# A minibinder for the NlpE N-terminal domain-containing protein of Alistipes putredinis

The target is the copper resistance protein NlpE N-terminal domain-containing protein from Alistipes putredinis, possibly just one domain of it.

Target sequence: MDPEGLGGRQVLVYEGTLPAASGDGITCVKLTIESREHSGDGTFTLERFYSEPDARRREVSVRRGRRYTLRGIPENADATVWQLVTEEGDETINLLKGGGDTLTLLDAKQRILPSVSGFELILKRKND

The site combines strands, which carry both nonpolar and charged side chains, with neighbouring loops. A 71-residue minibinder meets it through helices 1 and 3.

Starting binder: HLTEKEERVVSMKKLLKLVRKFYRLMKEGKGSKEEFQSLYDQQLEILKKFPELRFFVEFEMIRSKKFIENN

A model of the two together, with the target as the first chain:
């Protein structure tokens, strides 16, 4: 039963990679979003996996919290932004929804964040 | 004067240099505790101004903080 008309449960997974800032290894990013189909709000789990080429162990960082939907960025008033706010309230991540089921990191003022030294975050939806 | 966008580019480049210098000293077994603390504090100052850059350096900073605490 769906008394608010918000639709069924939806789970979306996005993944991407970054070079490690240390210069050795990679950081893998997995973002899982859970929401009702027609709700602008939901929850997120953000997993970061750090792997050095010679490391015997991988490190994992897990952050959880709420996902909100915002409309507009300075470059495009019709843009959709997913804002992730951690449970602790100590981190806010702004992601621009793009074509091809992508999410791109925005700066803290929700402006487009240009790549610097090969560092940019683009997450792509996984079809699982 | 630099724009905020230009300042962010410069700050990201500086952040990477600070992270890599910390790691180089740590791996070589060189540097004083005061040097490591200074490098770490400079990274924190950049992240206060441009918190979105934290996403790119989170693991390195966690390791650096633990290294300072254990040495």
């Amino acid at each position: 039963m769906d008394p608010e008309g918000l639709g069924g449960r939806q789970v979306l997974v996005y993944e991407g990679t970054l070079p490690a800032a240390s210069g050795d290894g990679i950081t893998c990013v997995k973002l899982t979003i859970e929401s009702r189909e027609h709700s602008g709000d939901g929850t997120f789990t953000l997993e970061r996996f750090y792997s050095e080429p010679d490391a015997r162990r991988r490190e994992v960082s897990v952050r959880r919290g709420r996902r909100y939907t915002l409309r507009g960025i300075p470059e495009n008033a019709d843009a959709t932004v997913w804002q992730l706010v951690t449970e602790e309230g100590d981190e806010t991540i702004n992601l621009l929804k793009g074509g091809g089921d992508t999410l791109t990191l925005l700066d803290a003022k929700q402006r487009i964040l240009p790549s610097v030294s090969g560092f940019e975050l683009i997450l792509k939806r996984k079809n699982d | 004067h630099l724009t905020e966008k230009e300042e962010r580019v410069v700050s990201m480049k500086k952040l990477l240099k600070l992270v890599r210098k910390f790691y180089r000293l740590m791996k070589e077994g060189k540097g004083s505790k005061e040097e490591f603390q200074s490098l770490y504090d400079q990274q924190l100052e950049i992240l206060k101004k441009f918190p979105e850059l934290r996403f790119f350096v989170e693991f390195e900073m966690i390791r650096s903080k633990k290294f300072i605490e254990n040495n």

Every structure and outcome here comes from computer prediction, and binding has not been measured. Each step makes one or more replacements in the working design, the best binder so far, and is judged against it.

## Helix 3 against the strands and loops

Problem: What does F55W do in helix 3?

Solution: It is predicted to diminish binding. Binder F55 sits in a largely nonpolar pocket formed by target L18, V29, L46, R48, I93, L105 and L121. Tryptophan loses L18, and neighbouring binder F56 loses target L113, suggesting that the larger ring shifts the packing.

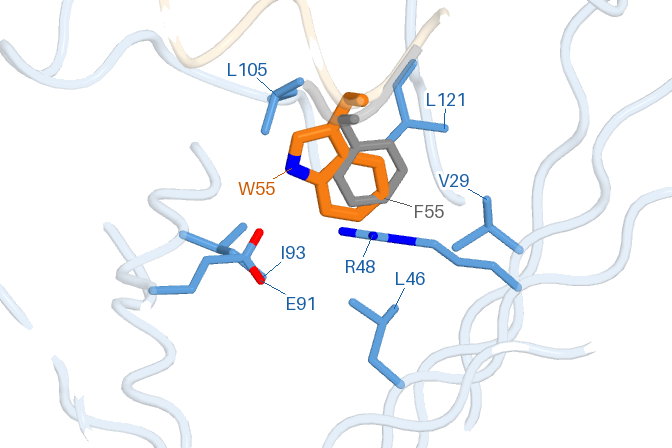
F55W near target V29, L46, I93 and L105, with the old side chain gray, the new one orange and target residues blue. Only one of the repeated predictions is pictured each time, with dashes for its possible hydrogen bonds; some don't hold up in repeat predictions, and the text doesn't count them.

Problem: How does P51I, earlier in the same helix, fare?

Solution: The calculation strongly disfavors it. Binder P51 rests against target A108, whereas the isoleucine variant cannot be placed reliably. Proline's compact, rigid ring may set a local backbone shape that the interface needs.

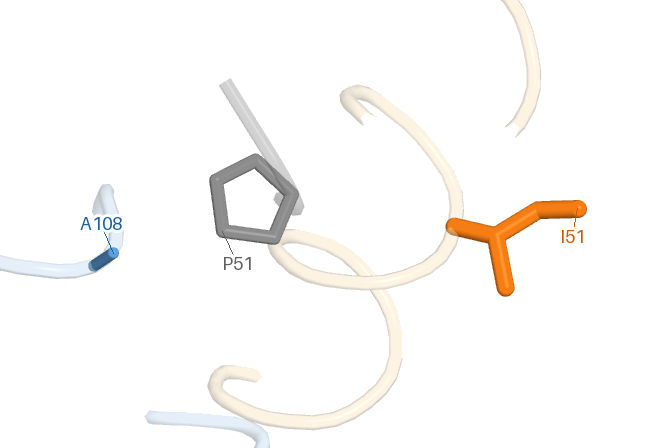
P51I beside target A108, with the variant laid onto the earlier design's pose.

Problem: What follows from F56L?

Solution: The variant is expected to be a weaker binder. Binder F56 lies against target L18, L105, L113, F119 and E120, while leucine only grazes L18 and A21. The smaller side chain probably cannot span this mostly hydrophobic surface.

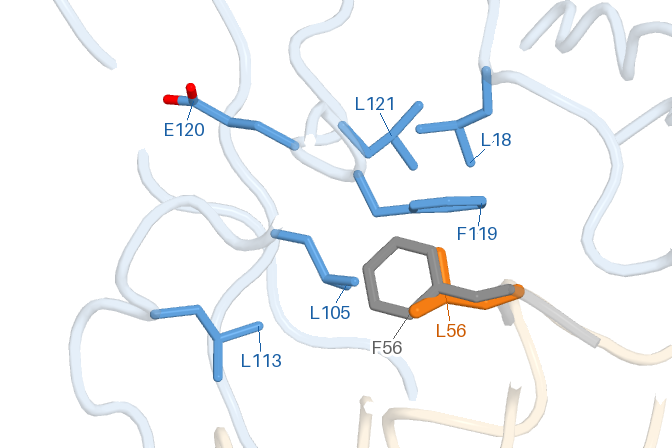
F56L among target L18, L105, L113 and F119.

## Charged contacts of helix 1 and packing of helix 3

Problem: What is the effect of E4M in helix 1?

Solution: It is predicted to be tolerated, with no clear gain, so E4 stays. Binder E4 forms salt bridges with target K109 and R111, and methionine finds no lasting partner. Those charge pairs appear to contribute little overall.

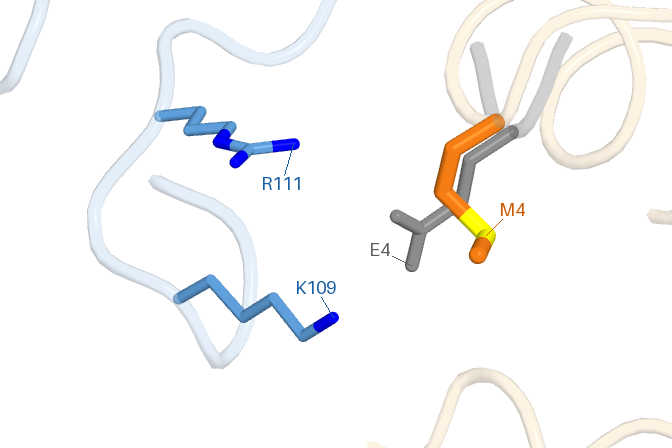
E4M near target K109 and R111.

Problem: What happens when K27Y in helix 1 accompanies P51V?

Solution: The pair is predicted to be very damaging. Binder K27 pairs with target D24 and binder P51 touches target A108, but the variant's position is uncertain. The result echoes P51I, although neither replacement is isolated here.

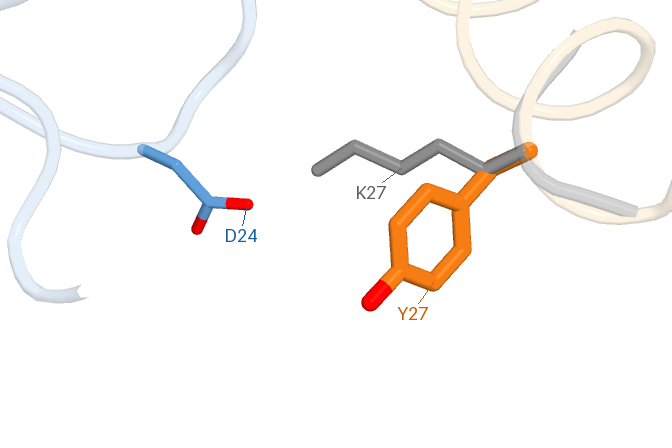
K27Y near target D24, with the variant superimposed on the earlier design's pose.

Problem: How does the pocket respond to F55D?

Solution: Predicted binding diminishes sharply. No dependable arrangement emerges to replace the ring's packing in the pocket. A short, charged aspartate would probably leave space empty and be costly to remove from water.

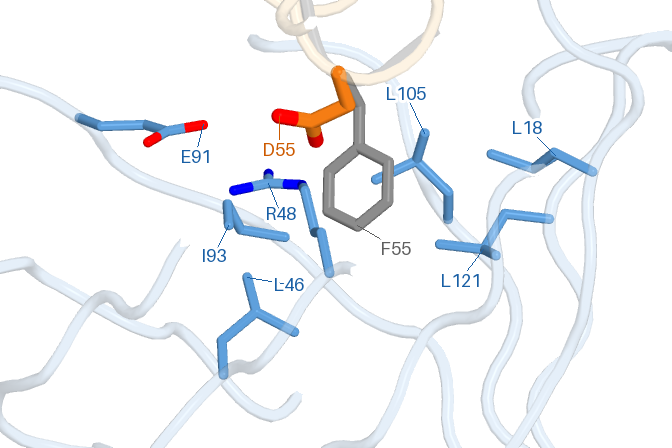
F55D overlaid on the earlier design's pose, near target L18, L46, R48 and I93.

Problem: What about the longer acid, F55E?

Solution: This too is expected to be a much weaker binder, again without a trustworthy placement. Extra reach apparently cannot offset putting charge where phenylalanine meets hydrophobic side chains, even with target R48 nearby.

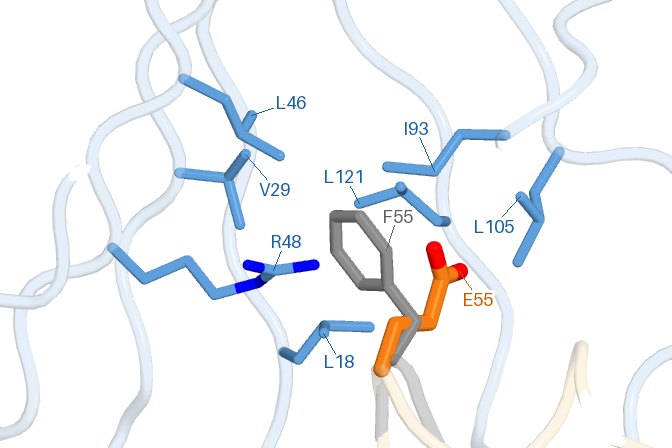
F55E overlaid on the earlier design's pose, near target V29, L46, R48 and L105.

Problem: What comes of R8Q in helix 1 together with P51N?

Solution: The combination is heavily disfavored by the calculation. Binder R8 forms a salt bridge with target D107 and touches L113, but the variant's contacts cannot be assigned. Losing binder P51, beside target A108, is a plausible cause, though R8Q may contribute. The starting binder remains the working design.

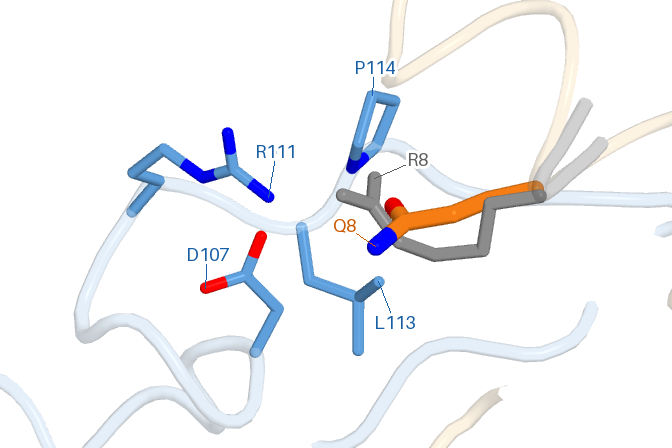
R8Q set onto the earlier design's pose, near target D107, R111 and L113.

## The middle of helices 1 and 3

Problem: How do M12F in helix 1 and F59M in helix 3 fare together?

Solution: They are predicted to boost binding greatly, and both enter the working design. Binder F12 keeps methionine's partners, target V116 and F119, perhaps covering them more fully. Binder M59 retains target R48, F49, Y50, E59 and S61 but gives up T27 and V60. Elsewhere, binder E60 gains a hydrogen bond to target Y50, while binder K27 loses its salt bridge. A flexible side chain at 59 may let helix 3 settle, but neither replacement can be credited alone.

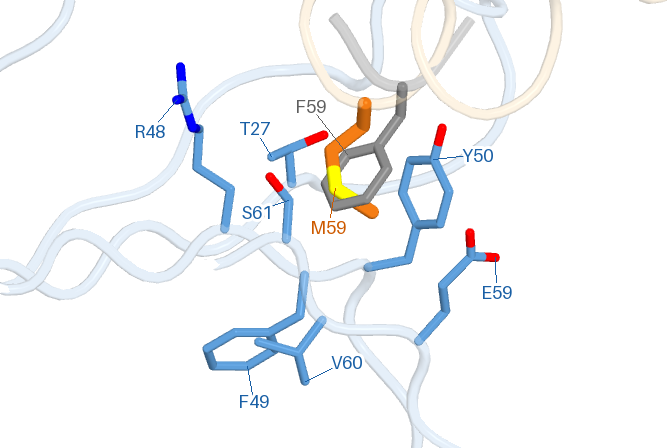
F59M beside target T27, R48, Y50 and S61.

Problem: What does E58M do in helix 3?

Solution: It is predicted to be damaging. Binder E58 forms salt bridges with target R48 and R63, despite lying near the acidic E91. Methionine touches R48 and E91 without pairing charges, so the lost attraction seems to outweigh any relief from repulsion.

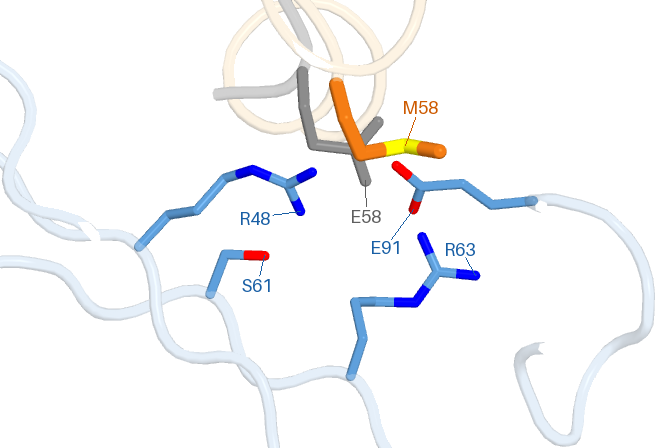
E58M among target R48, S61, R63 and E91.

Problem: How does F55W behave in the current working design?

Solution: It is again expected to give a weaker binder. Tryptophan reaches target L123 but loses L18, and binder F56 once more parts from target L113. The repeated losses suggest a mismatch in shape.

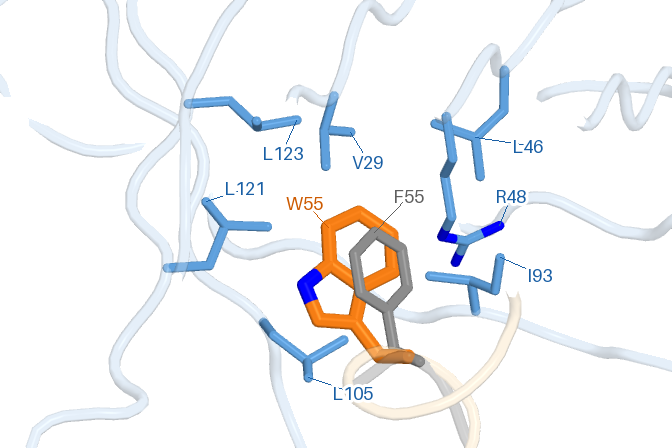
F55W near target V29, L46, L121 and L123.

## Loop contacts and the adjoining strands

Problem: What is the result of R8N?

Solution: It is predicted to be advantageous and is carried forward. Binder R8 pairs with target D107 but also lies near the positive R111. Asparagine gives up that salt bridge and the L113 contact, and both it and binder V9 now touch target P114. Less repulsion and a closer fit to the loop may explain the gain.

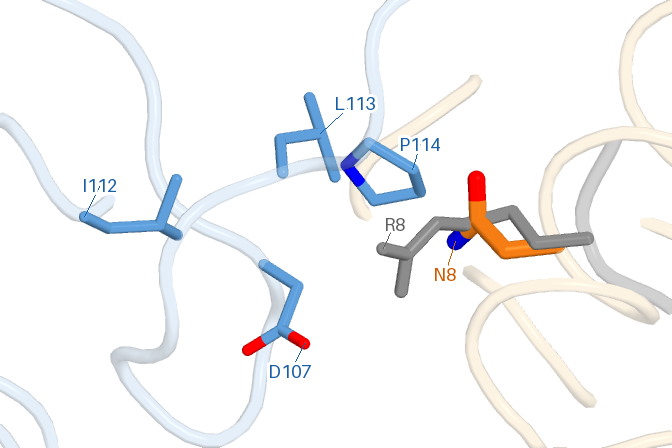
R8N beside target D107, I112, L113 and P114.

Problem: How does L16Y, further along helix 1, compare?

Solution: The calculation disfavors it. Both side chains touch target A21 and F119. With tyrosine, however, binder R20 loses its hydrogen bond to the target A21 backbone, and binder F56 loses target F119. Despite gains elsewhere, the bulkier ring may displace its neighbours.

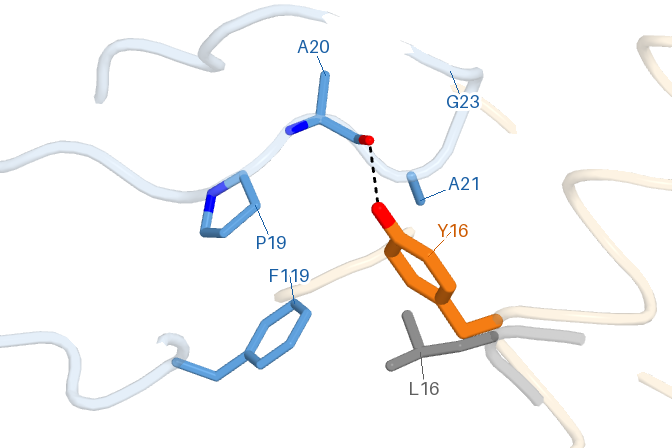
L16Y near target P19, A21 and F119.

Problem: What changes with M59L in helix 3?

Solution: The variant is expected to be a stronger binder and becomes the working design. Leucine keeps methionine's partners and adds target V60. Binder F55 also regains target R48, and binder I62 meets target E59. A compact, branched side chain may seat the helix more snugly.

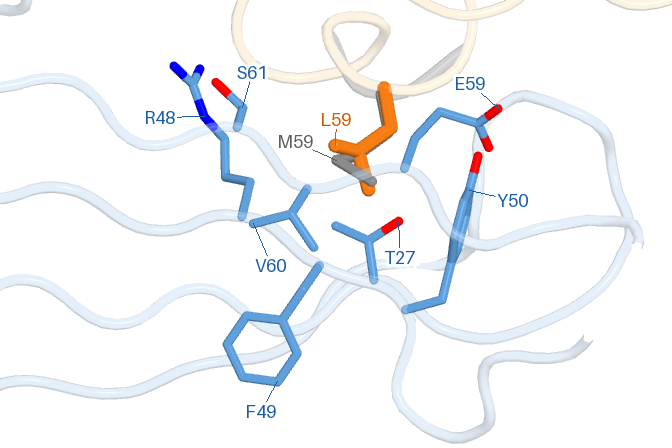
M59L among target R48, Y50, V60 and S61.

Problem: What does R20I do in helix 1?

Solution: Predicted binding is essentially unchanged, and R20 stays. Binder R20 hydrogen-bonds to the backbone of target A21 and rests on S22, whereas isoleucine only brushes A21, S22 and G23. Either that bond matters little, or renewed packing of binder E60 against target Y50 may compensate.

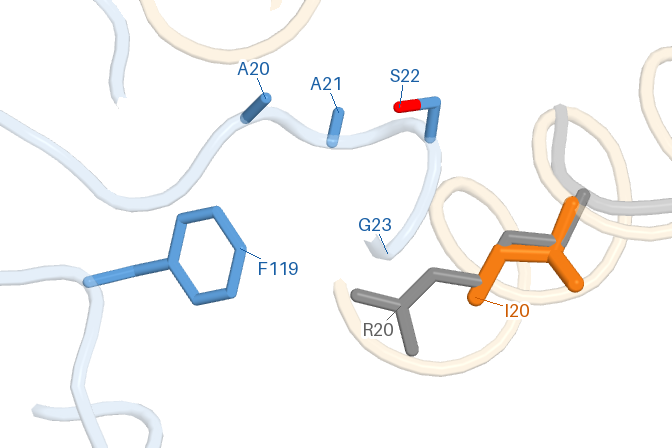
R20I beside target A21, S22 and G23.

Problem: What happens when E4Q is combined with F55Y?

Solution: Together they are predicted to diminish binding. Binder Q4 loses the salt bridges to target K109 and R111. Binder Y55 keeps target L18, V29 and L105 but loses L46, R48, I93 and L121. Since E4M is tolerated, a hydroxyl in the nonpolar pocket is the likelier cause, though this step does not separate the two.

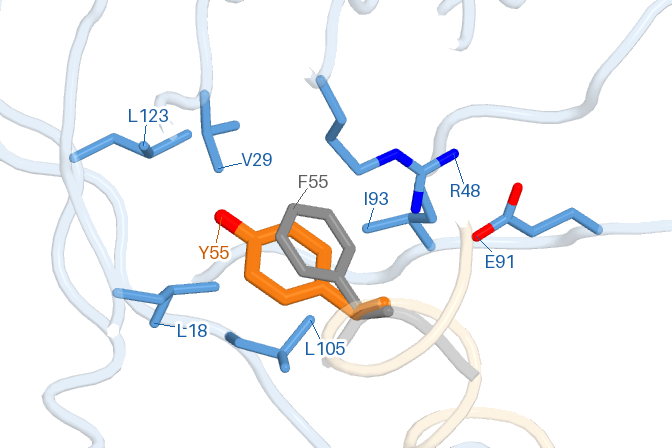
F55Y near target L18, V29, R48 and L105.

## The whole interface

The best design carries R8N, M12F and F59L, the last reached by way of methionine. It is expected to be a much stronger binder than the start, and its interface is predicted with confidence.

Final binder: HLTEKEENVVSFKKLLKLVRKFYRLMKEGKGSKEEFQSLYDQQLEILKKFPELRFFVELEMIRSKKFIENN

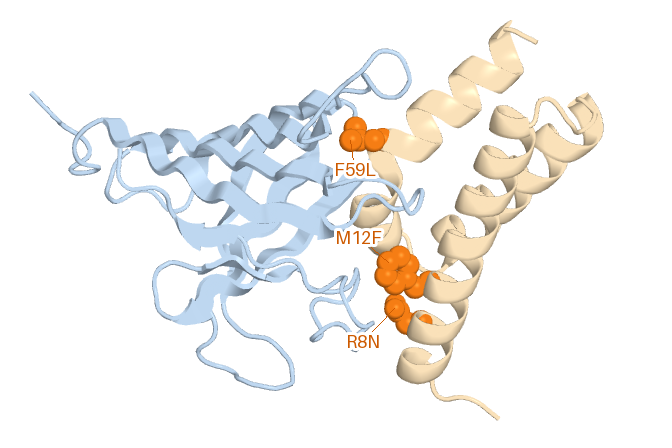
The final complex, with the target pale blue, the binder pale orange and side chains that differ from the start as orange spheres.

The predictions favor a hydrophobic core on binder helix 3: phenylalanine at 55 in the strand pocket, phenylalanine at 56 beside it, and leucine at 59 against target Y50 and V60. They also favor keeping binder P51 next to target A108, and binder E58 paired with target R48.

On binder helix 1, they favor a small neutral asparagine at 8 and leucine at 16. Phenylalanine at 12 belongs to the favored design, although its separate contribution is unknown. The polar contacts of binder E4 and R20 appear individually dispensable.

The replacements to avoid, by these predictions, are an acid or tryptophan at 55 (and probably tyrosine), a smaller side chain such as leucine at 56, loss of the proline at 51, methionine in place of the acid at 58, and a bulky tyrosine at 16.